Engineer: The target is orotate phosphoribosyltransferase from Rhizobium: MAELIPAETEILAGLELGGIPLVTAISLEIGLPAAFVRKEAKTYGTCRAIEGQNVSGRRVTFIEDVITTGGAVKDAYHLALGEHAHILAVVCAIWRGDGAPTIQGLPELSVLPVYTKADLENAR

The starting minibinder is: MSDEERRRYVANLSGLSRSKARRAIRAVRREYGKDELREILRVAREEGAPPFIIELLKEEIAR

Structure prediction before any mutation:
């Protein structure tokens, strides 16, 4: 996963909860700060969608475990844009979507999987 | 937070070294509080997580 991260990345952002151990491990390996993106469902008393780092004006790469439809990534993308982040890509462990790794309704976001569904099915 | 998400978190946590796992657990405490760690601990026990993961969760809840 670390080798797929764009060199320009300033902040890694992991999506809750499954992404938190992944982003933490990568942050420790490559020395970049980690932020955490809440799923939008819970806004009780908190105004923050992205925790741990100020992402305004920064180049951010999302870290995800598994992407199937990409709905959570799409929501995280719009939250990060609202905080004025520059989102470079999403890196995921597994792309389970149909066809080429891309998020419906968000073709401009690069999706960089370690494994695709085809890779898992064709395992030696 | 769903138990499915907690199972995924526990699975990913269990693949980490002790020091990395501790950092990931502290991140959850900071951002979601001790109550979420208690739920994660319950799920970790149900899933049969490695003893060191159980220990780290208990330590952070007590801190």
């Amino acid at each position: 996963m670390a080798e797929l991260i764009p060199a320009e990345t300033e902040i890694l952002a992991g999506l809750e909860l499954g992404g938190i151990p992944l982003v933490t491990a990568i942050s420790l390996e490559i020395g970049l700060p980690a932020a955490f993106v809440r799923k939008e469902a819970k806004t009780y008393g908190t105004c923050r969608a992205i925790e741990g780092q100020n992402v305004s004006g920064r180049r951010v790469t999302f870290i995800e475990d598994v992407i199937t439809t990409g709905g959570a990534v799409k929501d995280a993308y719009h939250l990060a844009l609202g905080e004025h982040a520059h989102i470079l890509a999403v890196v995921c462990a597994i792309w389970r979507g149909d066809g080429a790794p891309t998020i419906q309704g968000l073709p401009e976001l690069s999706v960089l999987p370690v494994y695709t569904k085809a890779d898992l099915e064709n395992a030696r | 937070m769903s138990d499915e998400e907690r199972r995924r978190y526990v699975a990913n946590l269990s693949g980490l070294s002790r020091s990395k796992a501790r950092r990931a657990i502290r991140a959850v405490r900071r951002e979601y509080g001790k109550d979420e760690l208690r739920e994660i601990l319950r799920v970790a026990r149900e899933e049969g997580a490695p003893p060191f993961i159980i220990e780290l969760l208990k330590e952070e809840i007590a801190r």

Analyst: All structures and outcomes here are computed predictions, untested by experiment.

Engineer: The first candidate gives the binder aspartate in place of Glu5, leucine in place of Asn12 and leucine in place of Lys20. What happens?

Analyst: Computed binding goes down sharply, with no reliable pose. In the first helix, Glu5 pairs with target Lys39, and Asn12 hydrogen-bonds to target Asp65 and the Gly18 backbone. Leucine's side chain cannot make those bonds, a plausible cost. The starting design stays the reference.

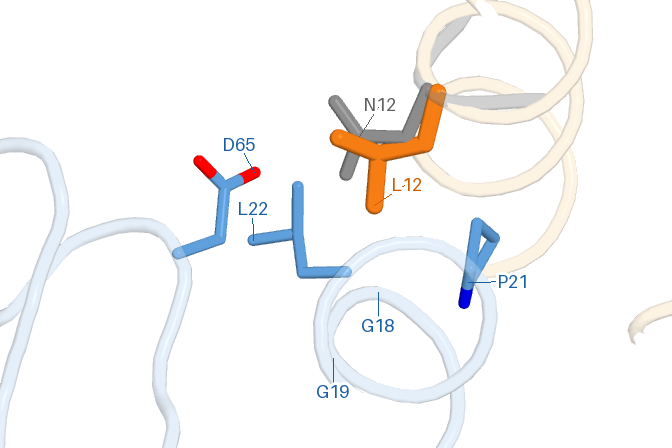
Leucine in place of Asn12, overlaid on the earlier pose near target Gly18 and Asp65, with the old side chain gray, the new orange and the target blue. In every panel, a dashed line is a polar contact in that particular model; the discussion ignores those that don't recur across predictions.

Engineer: What about isoleucine in place of Leu13, methionine in place of Val28 and aspartate in place of Tyr32?

Analyst: Predicted binding is much weaker, and the placement is uncertain. In the reference, Leu13 touches target Pro21, while Val28 and Tyr32, on the second helix, cover target Leu17 and Ile20. Aspartate probably suits that greasy patch poorly.

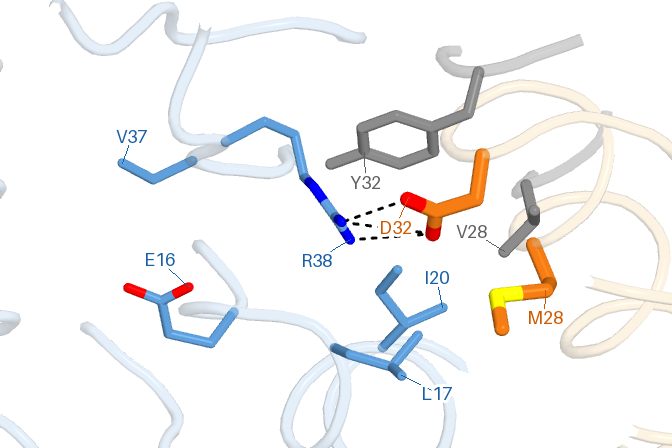
Aspartate in place of Tyr32 and methionine in place of Val28, near target Leu17 and Ile20.

Engineer: And lysine in place of Leu13, glutamate in place of Ala24 and arginine in place of Glu31?

Analyst: Predicted affinity decreases steeply, leaving no dependable pose. Arginine could relieve the repulsion between Glu31 and target Glu51, but the other replacements bring charges to where Leu13 and Ala24 meet target Pro21. Burying them may be costly.

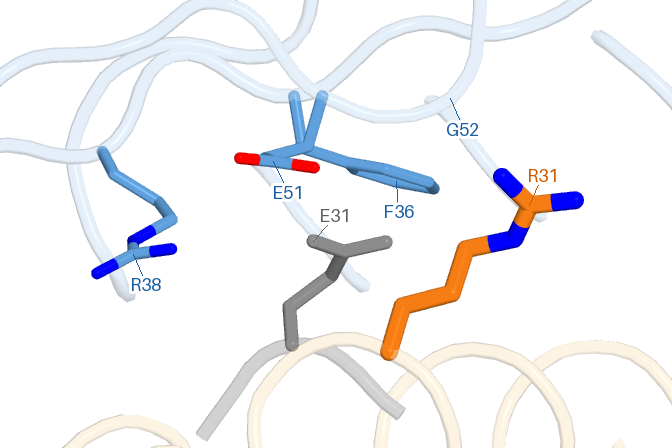
Arginine in place of Glu31, near target Phe36, Arg38 and Glu51.

Engineer: How about tyrosine in place of Met1, phenylalanine in place of Glu5 and valine in place of Leu16?

Analyst: They are predicted to destabilize the complex greatly, and no clear pose emerges. Phenylalanine cannot keep the salt bridge to target Lys39. Met1 touches target Leu17, and the loop residue Leu16 touches target Pro21, so altered packing could also contribute.

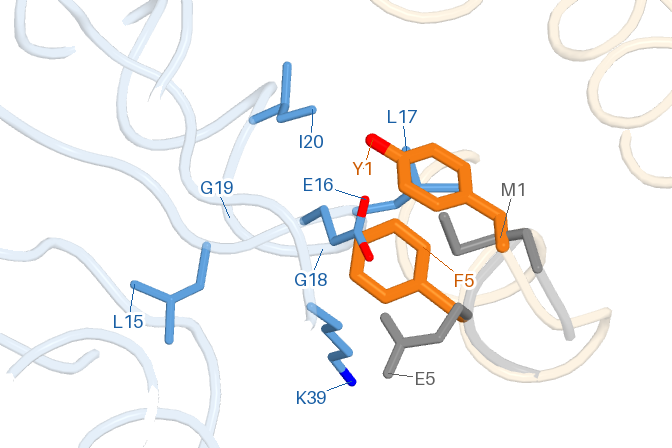
Phenylalanine in place of Glu5 and tyrosine in place of Met1, overlaid on the earlier pose near target Leu17 and Lys39.

Engineer: Next come serine in place of Asn12, leucine in place of Ala27 and methionine in place of Glu31.

Analyst: That is computed to be very unfavorable, without a trustworthy pose. Serine may be too short for asparagine's hydrogen bonds. Ala27 and Glu31 both rest against target Phe36, where enlarging the alanine could cause crowding.

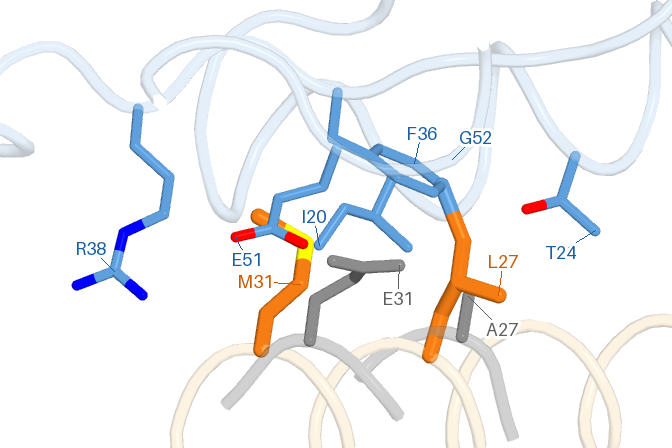
Methionine in place of Glu31 and leucine in place of Ala27, near target Phe36 and Glu51.

Engineer: What about phenylalanine in place of Met1, asparagine in place of Arg23 and glutamate in place of Val28?

Analyst: Computed binding goes down, and the pose is uncertain. Met1 and Arg23 contact target Leu17 and Leu28 respectively. My main suspect is the charge replacing Val28, against target Leu17 and Ile20.

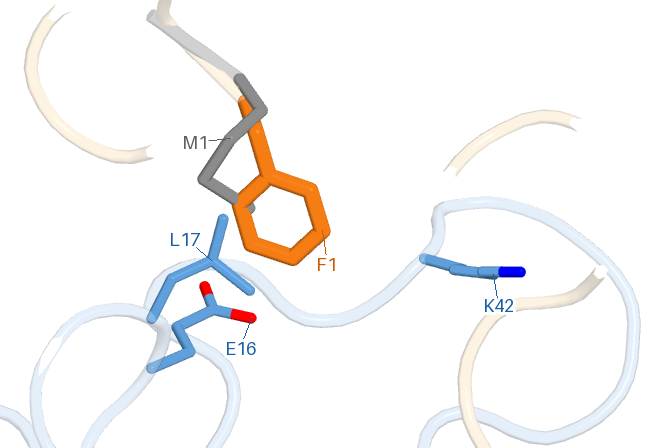
Phenylalanine in place of Met1, near target Glu16 and Leu17.

Engineer: And arginine in place of Ala11, glutamate in place of Ser19 and glutamine in place of Arg23?

Analyst: Predicted affinity increases greatly, making this the new reference. Positions 11 and 19 have no lasting target contact before or after, and Gln23 still touches target Leu28. Elsewhere, binder Arg8 gains a salt bridge to target Glu64, and Glu5 trades target Lys39 for a hydrogen bond to the target's Gly18 backbone. The replaced residues' own contacts don't explain the gain.

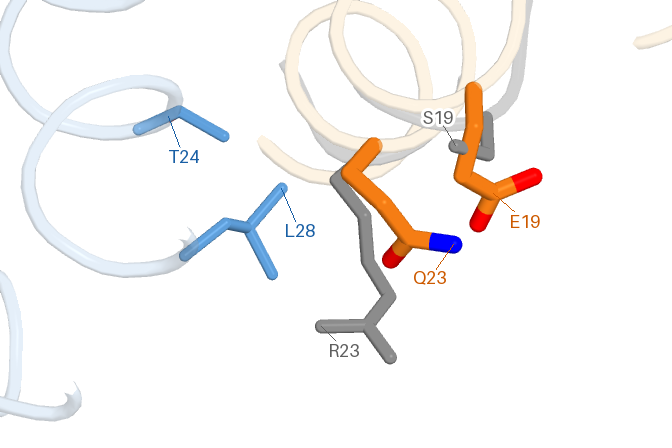
Glutamine in place of Arg23 and glutamate in place of Ser19, with target Thr24 and Leu28.

Engineer: From there, what about serine in place of Glu5, leucine in place of Val28 and aspartate in place of Glu31?

Analyst: Predicted binding is weaker. Ser5 hydrogen-bonds to target Lys39 instead of Gly18, and Asp31 keeps a negative charge beside target Glu51. Though larger than valine, leucine only grazes target Leu17 and Ile20, and binder Ile40 loses contact with that Leu17. Shape seems to matter alongside hydrophobicity.

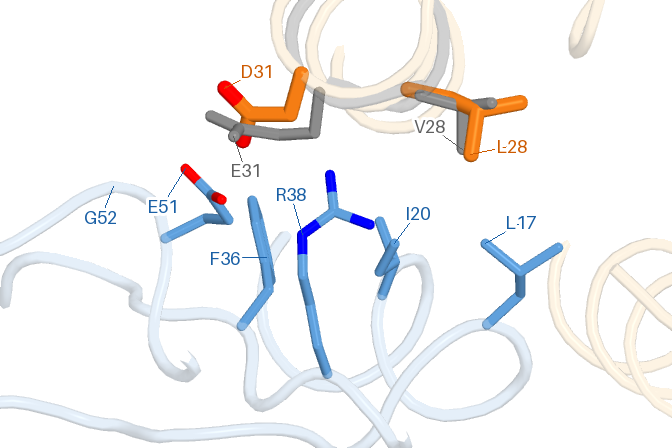
Aspartate in place of Glu31 and leucine in place of Val28, near target Leu17, Ile20 and Glu51.

Engineer: How about tryptophan in place of Tyr9, phenylalanine in place of Leu13 and threonine in place of Tyr32?

Analyst: Computed binding goes far down, with no convincing pose. Tyr9 lies across target Leu17, Ile20 and Pro21, and Leu13 shares that proline, so bigger side chains may not fit. Threonine probably covers less of target Leu17, Ile20 and Arg38 than Tyr32 does.

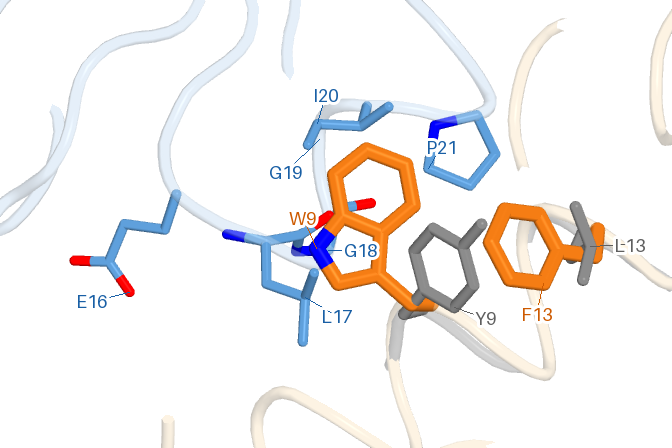
Tryptophan in place of Tyr9 and phenylalanine in place of Leu13, overlaid on the earlier pose near target Ile20 and Pro21.

Engineer: Next are serine in place of Met1, phenylalanine in place of Tyr9 and leucine in place of Glu31.

Analyst: These are predicted to stabilize the complex, and the candidate becomes the reference. Ser1 only brushes target Leu17, while Phe9 keeps tyrosine's contacts. Leu31 lies against target Phe36, Arg38 and Glu51, without glutamate's repulsion. That relief may outweigh the lost bonds from binder Glu5 and Arg8 to target Gly18 and Glu64, though no replacement is tested alone.

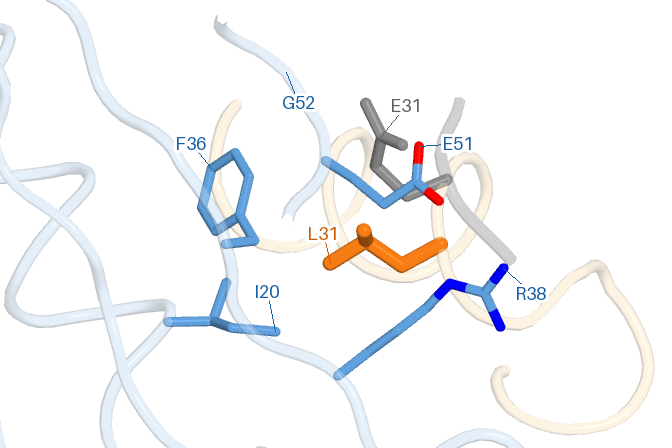
Leucine in place of Glu31, near target Phe36, Arg38 and Glu51.

Engineer: What about tyrosine in place of Phe9, glutamate in place of Lys20 and arginine in place of Gln23?

Analyst: Predicted affinity is about the same, so the reference stands. All three positions keep their partners. Even with its charge reversed, position 20 touches target Ala25 and Leu28, suggesting that its carbon chain does the work. Binder Glu5 regains target Lys39, while Leu31 loses its packing against target Arg38.

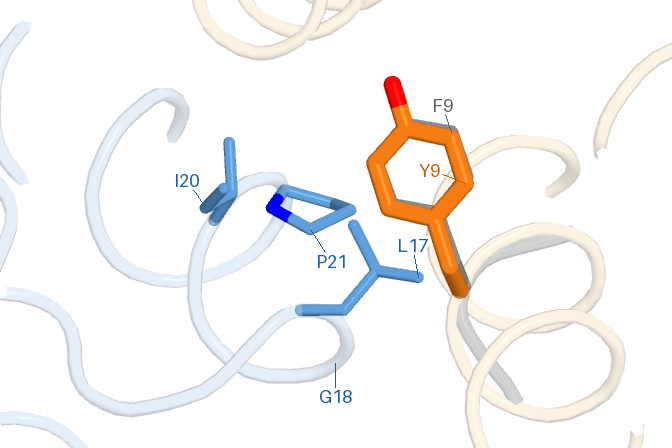
Tyrosine in place of Phe9, near target Leu17, Ile20 and Pro21.

Engineer: And methionine in place of Ser1, glutamate in place of Leu16 and serine in place of Lys20?

Analyst: The combination is computed to be unfavorable. Met1 restores contact with target Leu17, and Ser20 hydrogen-bonds to the target's Ala25 backbone. But position 16 loses that alanine, and positions 20 and 23 both lose target Leu28. Reduced hydrophobic coverage is the likely cost.

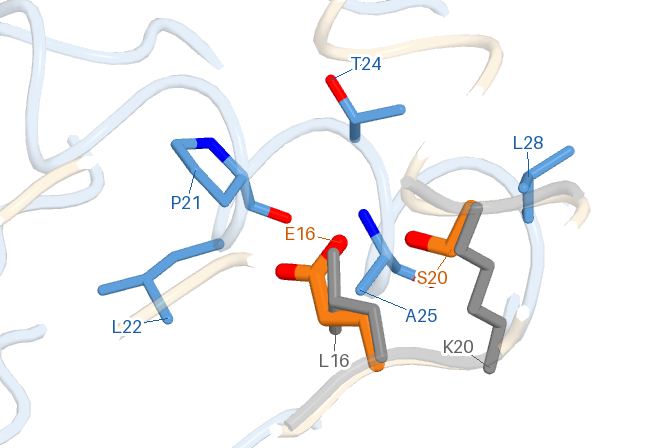
Serine in place of Lys20 and glutamate in place of Leu16, near target Pro21, Ala25 and Leu28.

Engineer: How about asparagine in place of Gln23, glutamine in place of Ala24 and tyrosine in place of Ala27?

Analyst: Predicted binding is far weaker, with no settled pose. Ala24 sits against target Pro21 and Thr24, and Ala27 against target Phe36, so larger residues could push the helix away. Asparagine may also fall short of target Leu28.

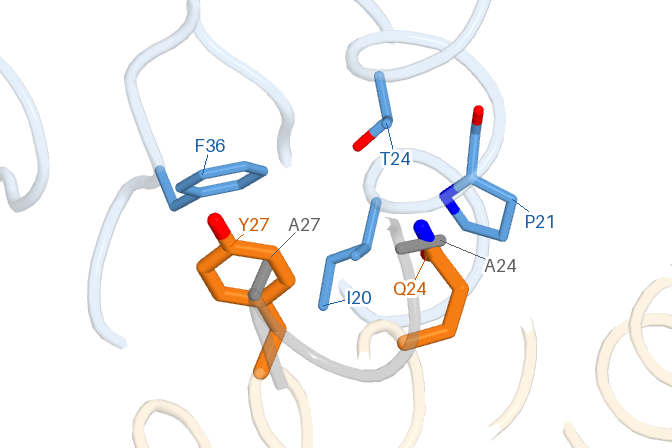
Glutamine in place of Ala24 and tyrosine in place of Ala27, near target Pro21, Thr24 and Phe36.

Engineer: Next come serine in place of Arg6, histidine in place of Leu13 and phenylalanine in place of Leu16.

Analyst: Predicted affinity decreases sharply, and the placement is unreliable. Arg6 hardly reaches target Leu17, so suspicion falls on the two leucines around target Pro21, where rigid rings may fit badly.

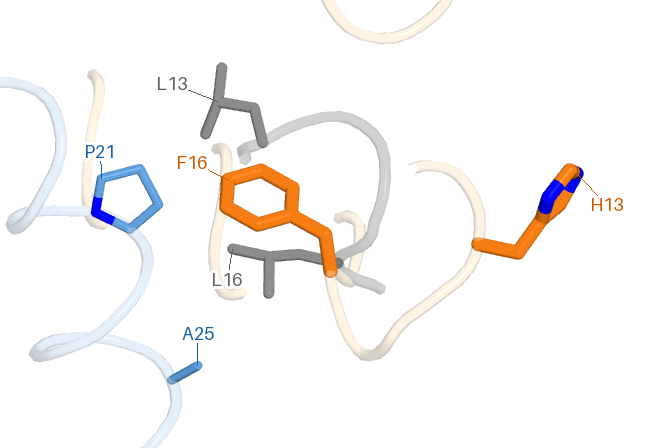
Phenylalanine in place of Leu16 and histidine in place of Leu13, overlaid on the earlier pose near target Pro21 and Ala25.

Engineer: What about isoleucine in place of Ser1, tryptophan in place of Arg6 and phenylalanine in place of Arg8?

Analyst: They are predicted to destabilize the complex severely. Trp6 gains packing against target Leu17, which Ile1 only skims. Phe8, however, loses arginine's salt bridge to target Asp65 and its contact with target Val66, a probable cause. Binder Leu31 and Ile40 also lose packing.

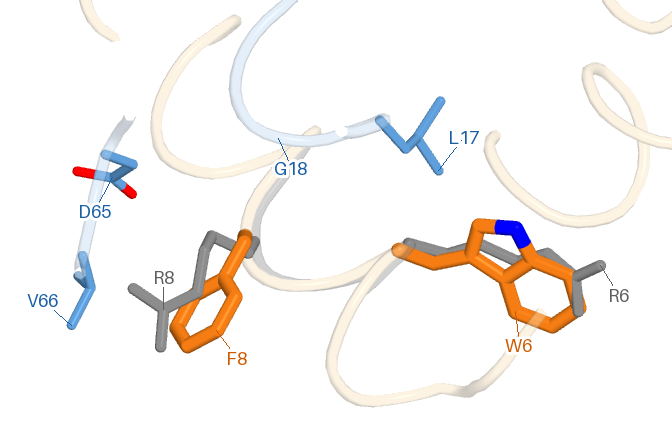
Phenylalanine in place of Arg8 and tryptophan in place of Arg6, near target Leu17, Asp65 and Val66.

Engineer: And tyrosine in place of Phe9, glutamate in place of Gly15 and phenylalanine in place of Leu31?

Analyst: Computed binding is essentially unchanged, and the reference stays. Tyr9 keeps the same partners, and position 15 still makes no lasting contact. Phe31 retains target Phe36 and Glu51 and adds Gly52, while binder Val28 loses target Leu17, perhaps an even trade.

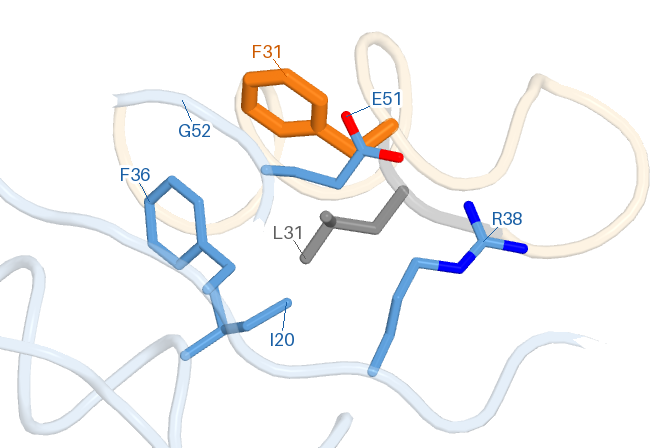
Phenylalanine in place of Leu31, near target Phe36, Glu51 and Gly52.

Engineer: Which design is best overall?

Analyst: The reference carrying Ser1, Phe9, Arg11, Glu19, Gln23 and Leu31, with a confidently modelled interface and much stronger predicted binding than the start: SSDEERRRFVRNLSGLSREKARQAIRAVRRLYGKDELREILRVAREEGAPPFIIELLKEEIAR

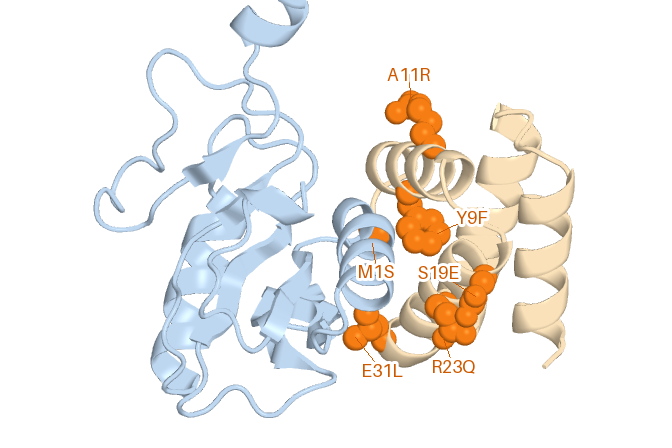
The final complex, with the target pale blue, the binder pale orange and side chains differing from the start as orange spheres.

Engineer: What does this target want from a binder?

Analyst: The predictions favor close hydrophobic coverage of target Leu17, Ile20 and Pro21, using phenylalanine or tyrosine at binder position 9, leucines at 13 and 16, and valine at 28. Small alanines suit 24 and 27, leucine or phenylalanine suits 31, and longer side chains at 20 and 23 reach target Leu28. Binder Arg8 and Asn12 supply polar bonds to target Asp65. The predictions argue against charges on the hydrophobic patch, extra bulk at the alanines, an acid beside target Glu51, and giving up Tyr32. Since replacements always come in groups, each preference remains an inference.